Nanobody substitutions against an anti-sigma factor antagonist

The target is a bacterial anti-sigma factor antagonist.

Target sequence: MDINRTHYNRCSVVWANGRIDTNTAPDLEKAFKEVINENKANIVFDMDEVNFISSRGIWVILETQKACKREDGDFVIAQANEDIKKSLDLAGVQHFVHMYDDLIEAVGSF

Starting nanobody, numbered sequentially rather than by an antibody scheme: QVQLQESGGGLVQAGGSLRLSCAASGSVSPSSAMGWYRQAPGKQREFVAISLLTFIYYAGSVKGRFTISRDNAKNTVYLQMNSLEPEDTAVYYCNVWQRKKDYWGQGTQVTVSA

Backbone model:
């Protein structure tokens, strides 16, 4: 799994590819924590190249959104595919995290 | 706006069981996240379990031994703790997370003796 970060004036985009599972979710969690520790608690998670998410990955999303809110920021998702959206919706993530089809829209929400 | 009251803690021998309860008063959405965290002496508070709609997730150290359950009619979350180990000794905190704000109980002590 590759992870990239792009910092803008109002938010940071974190991009990852492939599977978010027990082996890769800890690396993603570390990346989100590093962004928040840099006082950048407005995060767009770009899931354009993510093809699978496990329960551990869903937990990382929920805990990261909670951490962003504690720092008066927010956490949103961009470009999740239909299978990912279905998994997130069944888990109830939509009650906590806004999901955008378009990356520019997600960045512009900040 | 939401008040949480934990109960069910105590002293138990290793291998034993306890059941924690957390009753929430006030306005709690069925789509809120309810869960349990714990803090051992000299350690940071750590995640134990979460229940959100159909989503249930456990910390690896407790998976298979602990079971979270939820009664939305009573605004109550439970933690059934089986096969307790001395390492499970901690203050256990109930948490309710509602999009913008989380709420914490006062904690209940669980002590597991060898």

Every structure and effect on binding here is computed, not measured, and reflects how a prediction model judges the interface.

Round 1. What happens with L to I at position 52 and Y to F at position 57, both in the binder's CDR2? Result: the variant ranks far lower than the start. L52 originally rests against target L62, A91, G92 and F96, and Y57 against target S55, R56 and W59. The variant cannot be placed reliably, and neither substitution can be blamed alone.

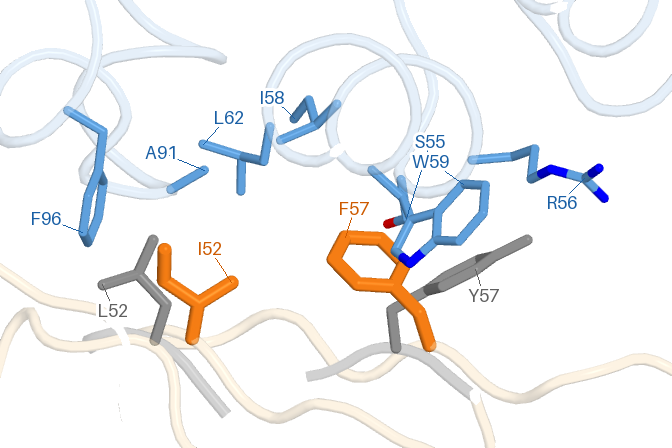
L to I at position 52 and Y to F at position 57 near target W59, L62 and F96, with old side chains gray, new ones orange and target residues blue. Here and below, any dashes link polar atoms that lie close in one sampled model; the text goes by what most predictions agree on, which may be fewer bonds.

Round 2. What about Y to Q at position 57 alone? Result: predicted affinity falls sharply. No dependable binding arrangement emerges. Glutamine probably cannot replace the broad ring lying against target S55, R56 and W59.

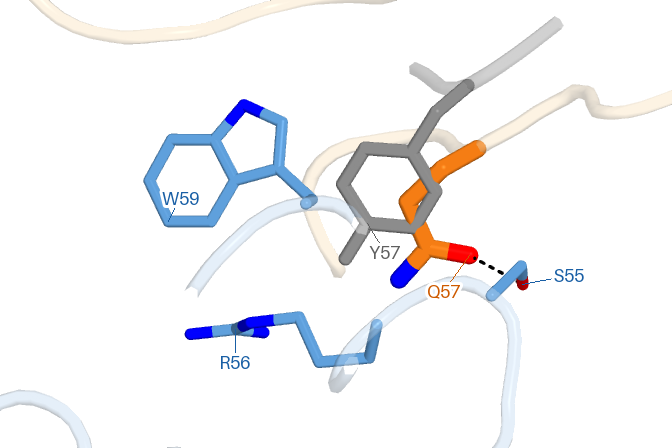
Y to Q at position 57, beside target S55, R56 and W59.

Round 3. How does S to F at position 31, in CDR1, fare? Result: it ranks higher and becomes the incumbent, the design that later substitutions build on. Both side chains touch target H95, but phenylalanine plausibly offers the histidine ring more surface.

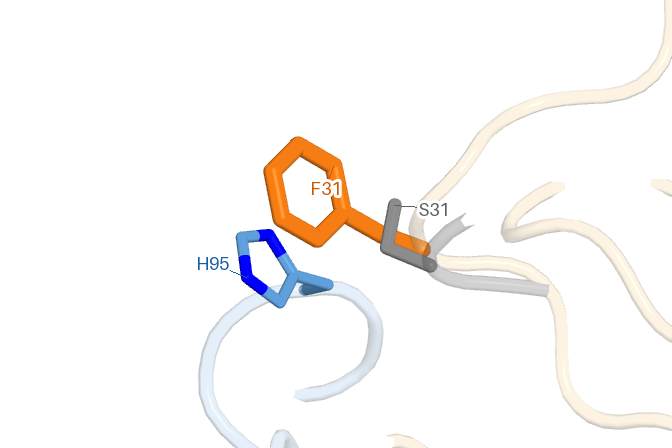
S to F at position 31, beside target H95.

Round 4. What follows from I to S at position 50 and T to I at position 54, in CDR2? Result: the pair underperforms badly in silico. In the incumbent, I50 grazes target W59 and T54 hydrogen-bonds to the backbone of target L90. Isoleucine has no hydroxyl for that bond, but the variant's placement is too uncertain to establish a cause.

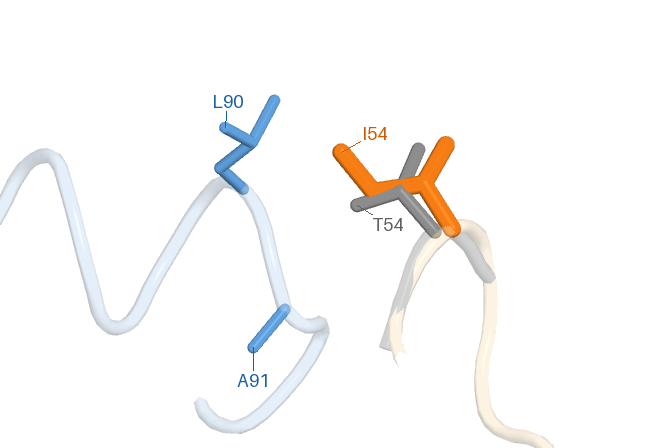
T to I at position 54, overlaid on the earlier design's pose, near target L90 and A91.

Round 5. Do F to H at position 31 and Y to K at position 57 change the ranking? Result: the design ranks far lower. H31 adds a hydrogen bond to target H95, but K57 brings a positive charge close to target R56, suggesting repulsion. Despite some new packing elsewhere, hydrogen bonds from binder Y37 and N95 to target E63 and K66 disappear.

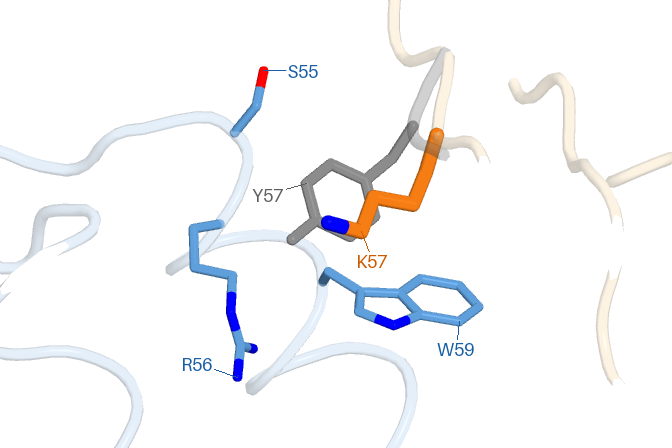
Y to K at position 57, beside target S55, R56 and W59.

Round 6. What do T to S at position 54 and F to Y at position 55 do in CDR2? Result: predicted affinity falls steeply. S54 keeps the bond to target L90. F55 sits among target S55, I58, W59, L62 and A91; tyrosine retains most of this packing and hydrogen-bonds to the backbone of target S55 and W59. Burying a hydroxyl in this largely nonpolar pocket may cost more than those bonds repay, though neither substitution is isolated here.

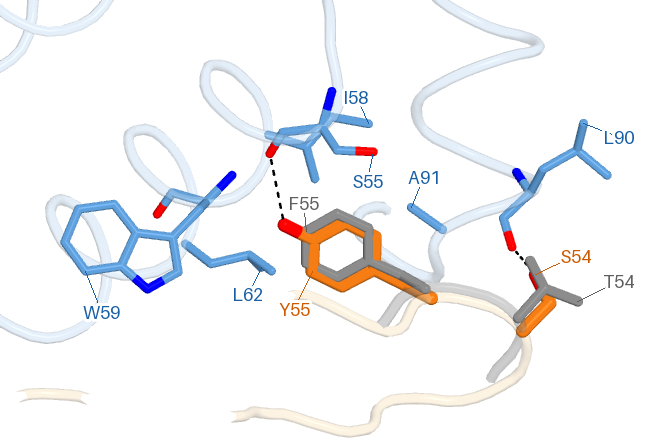
T to S at position 54 and F to Y at position 55, near target I58, W59, L62 and L90.

Round 7. How does W to F at position 97, in CDR3, compare? Result: it ranks lower. Phenylalanine keeps the packing against target Q65, K66 and F96 and adds K69, so the contacts do not explain the drop. One possibility is that this site prefers a ring able to donate a hydrogen bond, as W97 does to target Q65 in the starting design.

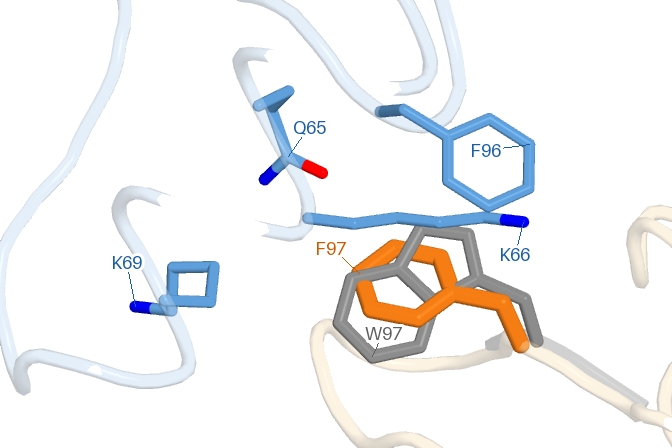
W to F at position 97, beside target Q65, K66, K69 and F96.

Round 8. What comes of F to Q at position 31 with L to W at position 52? Result: the variant ranks far below the incumbent. Its position on the target is unresolved. Glutamine removes the ring beside target H95, and tryptophan may be too bulky for leucine's place among target L62, A91, G92 and F96.

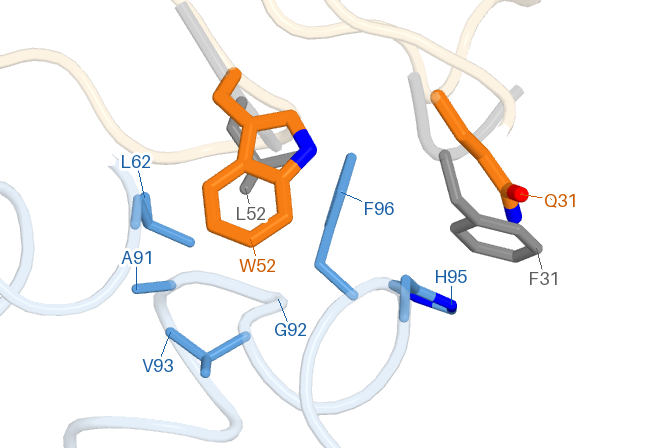
F to Q at position 31 and L to W at position 52, near target L62, A91, H95 and F96.

Round 9. And T to L at position 54 alone? Result: predicted affinity falls. The hydrogen bond to the backbone of target L90 goes, and leucine finds no lasting contact in exchange. A small polar side chain seems better suited here.

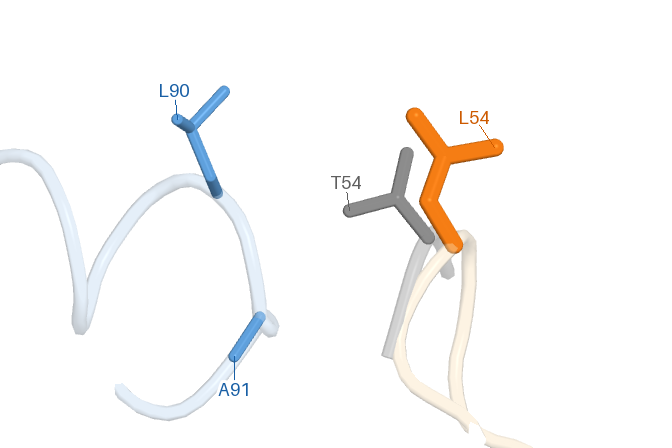
T to L at position 54, beside target L90 and A91.

Round 10. Where does Y to H at position 57 land? Result: it underperforms in silico. Histidine still lies against target R56 and W59, and trades packing on target S55 for a hydrogen bond. Its smaller, more polar ring probably covers this patch less well.

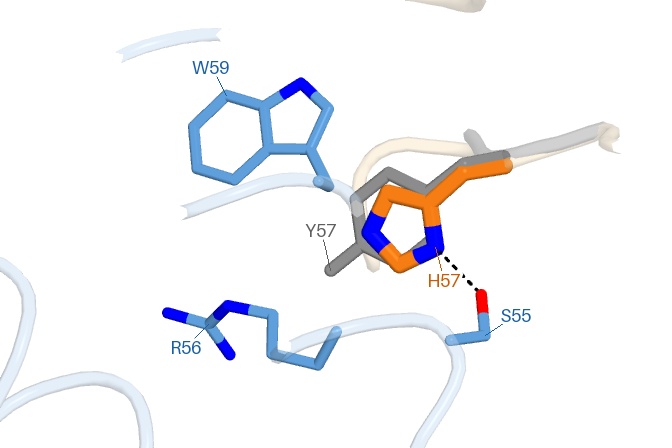
Y to H at position 57, beside target S55, R56 and W59.

Round 11. What about Y to F at position 57 with R to G at position 99, in CDR3? Result: predicted affinity rises, and both substitutions enter the incumbent. F57 preserves the contacts with target S55, R56 and W59. Whereas R99 only brushes the target, G99 hydrogen-bonds through its backbone to target Q65, and binder A33 now meets target F96. Removing a positive charge near target K69 may help, but the gain belongs to the pair.

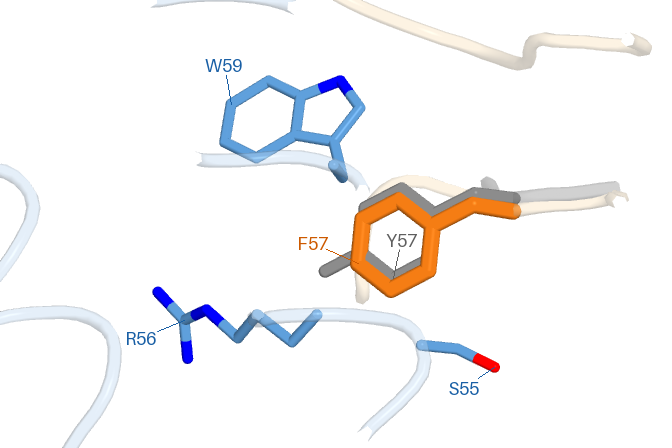
Y to F at position 57, beside target S55, R56 and W59.

Round 12. How do F to V at position 55 and G to K at position 99 fare? Result: they rank far lower. Valine reaches only target I58 and A91, probably leaving the pocket underfilled. K99 loses the backbone bond to target Q65 and makes no stable contact. Binder A33, L52 and F57 also shed contacts, although binder K100 gains one with target K69.

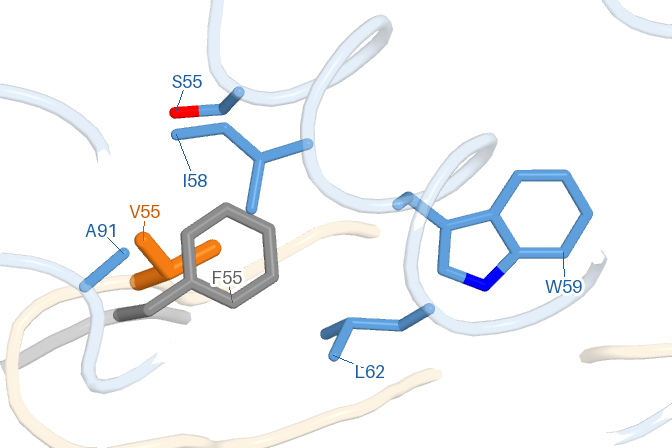
F to V at position 55, among target S55, I58, W59, L62 and A91.

Round 13. What is the effect of A to T at position 33, in CDR1, and Q to L at position 98, in CDR3? Result: the pair underperforms in silico. Position 98 hardly reaches target F96 either way. T33 loosens alanine's contact with that ring, and binder Y37 loses its hydrogen bond to target K66. Threonine's branch near the backbone may fit poorly.

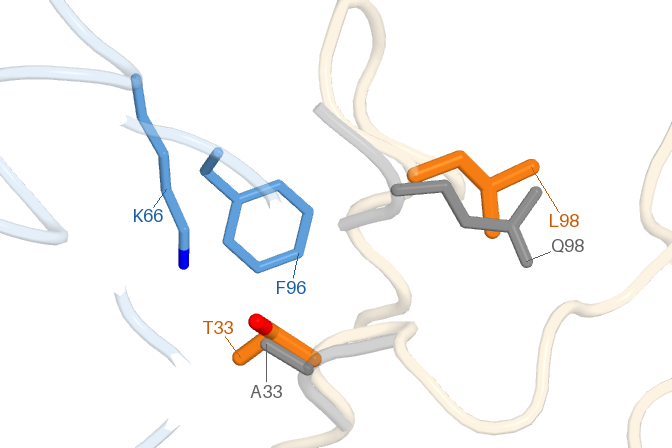
A to T at position 33 and Q to L at position 98, near target K66 and F96.

Round 14. What happens with A to Q at position 33 and W to Y at position 97? Result: the variant outperforms the incumbent in silico and replaces it. Q33 stays against target F96 and adds a hydrogen bond to target K66. Y97, like tryptophan, bonds to target Q65 and lies against target K66 and F96. Binder K100 gains packing on target K69 and a salt bridge to target D74. Together these gains may outweigh the losses, which include binder G99's bond to target Q65.

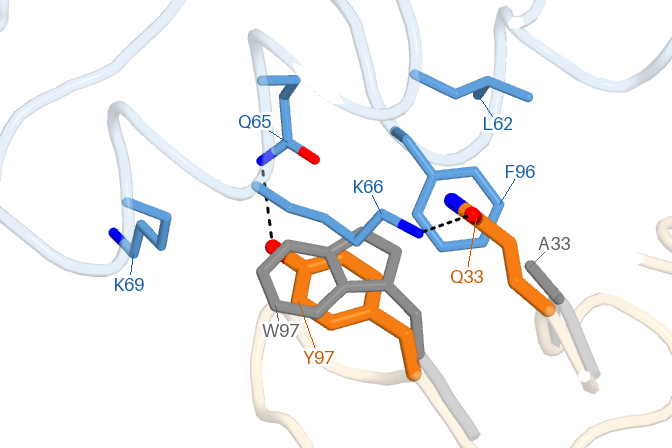
A to Q at position 33 and W to Y at position 97, near target Q65, K66, K69 and F96.

Round 15. Where do F to I at position 55 and Y to D at position 97 lead? Result: predicted affinity falls a long way. D97 forms salt bridges with target K66 and K69 but gives up target Q65, while I55 loses target W59 and L62. The new charge pairs apparently cannot make up for removing both rings.

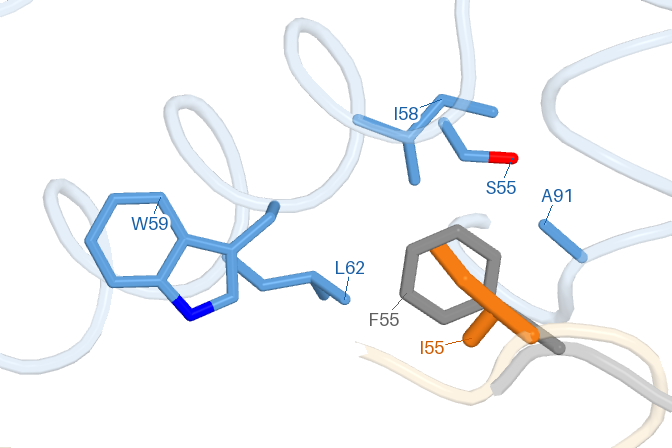
F to I at position 55, among target S55, I58, W59, L62 and A91.

Round 16. What does F to I at position 55 do by itself? Result: it too ranks far lower. Contact with target W59 and L62 is again missing, suggesting that a nonpolar side chain also needs phenylalanine's reach and shape. Because this substitution suffices for a large drop, the previous round says little about D97.

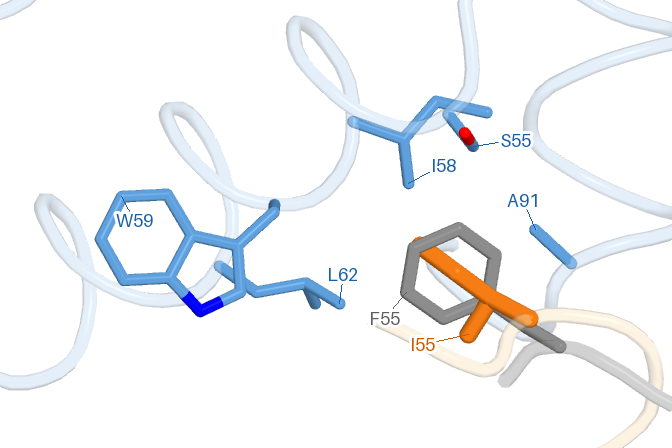
F to I at position 55, beside target I58, W59 and L62.

Round 17. How about F to M at position 31 with T to S at position 54? Result: the ranking is essentially unchanged, and the incumbent stays. Methionine takes over the packing on target H95, so a ring may be unnecessary there. Threonine and serine both only skim target L90 in this design.

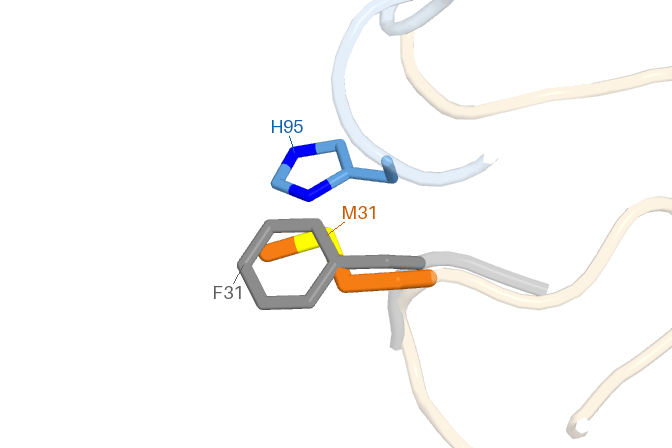
F to M at position 31, beside target H95.

Round 18. Does S to M at position 32, in CDR1, matter? Result: predicted affinity holds about level, and the substitution is not kept. Serine scarcely reaches target F96 and methionine makes no persistent contact, suggesting a peripheral position.

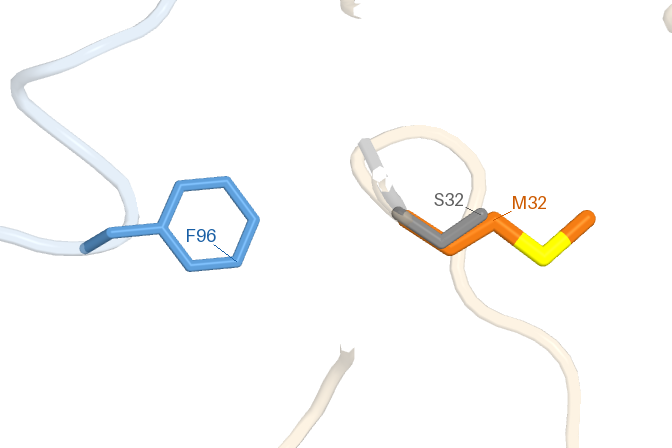
S to M at position 32, near target F96.

Round 19. What follows from L to Q at position 53, in CDR2, and F to Y at position 57? Result: the variant roughly ties with the incumbent, which remains. Q53 turns leucine's glancing contacts into packing on target G92 and a hydrogen bond to target H95, without evident net benefit. Either ring at position 57 covers target S55, R56 and W59.

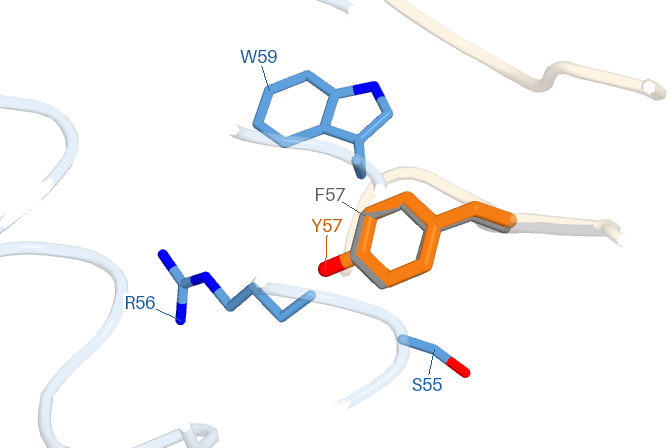
F to Y at position 57, beside target S55, R56 and W59.

The best design overall comes from round 14. It carries S to F at position 31, A to Q at position 33, Y to F at position 57, W to Y at position 97 and R to G at position 99. It ranks far higher than the start, with a confidently predicted interface.

Final sequence: QVQLQESGGGLVQAGGSLRLSCAASGSVSPFSQMGWYRQAPGKQREFVAISLLTFIFYAGSVKGRFTISRDNAKNTVYLQMNSLEPEDTAVYYCNVYQGKKDYWGQGTQVTVSA

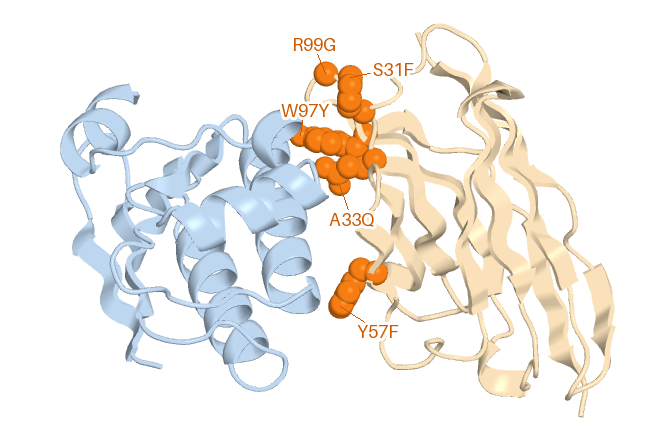
The final complex, with the target pale blue, the binder pale orange and side chains that differ from the start as orange spheres.

The predictions favor a binder that covers the target's helical patch around W59, L62 and A91 with closely fitting, largely nonpolar CDR2 side chains: phenylalanine at position 55, phenylalanine or tyrosine at 57, and probably leucine at 52, which is only varied alongside other substitutions. Threonine or serine suits binder position 54, and phenylalanine or methionine at 31 suits target H95.

Around target Q65 and K66, they favor packing combined with hydrogen bonds: binder Q33 together with Y97, in a design carrying G99. Binder K100 and D102 add modelled salt bridges to target D74 and R70, while framework Y37 and F47 meet target E63 and W59, although none of these binder residues is varied.

The predictions disfavor smaller aliphatic side chains at binder position 55, and probably tyrosine too. They also weigh against glutamine, histidine and probably lysine at 57, larger nonpolar residues at 54, and phenylalanine at 97. An extra hydrogen bond or salt bridge does not reliably raise predicted affinity when the aromatic packing is disturbed.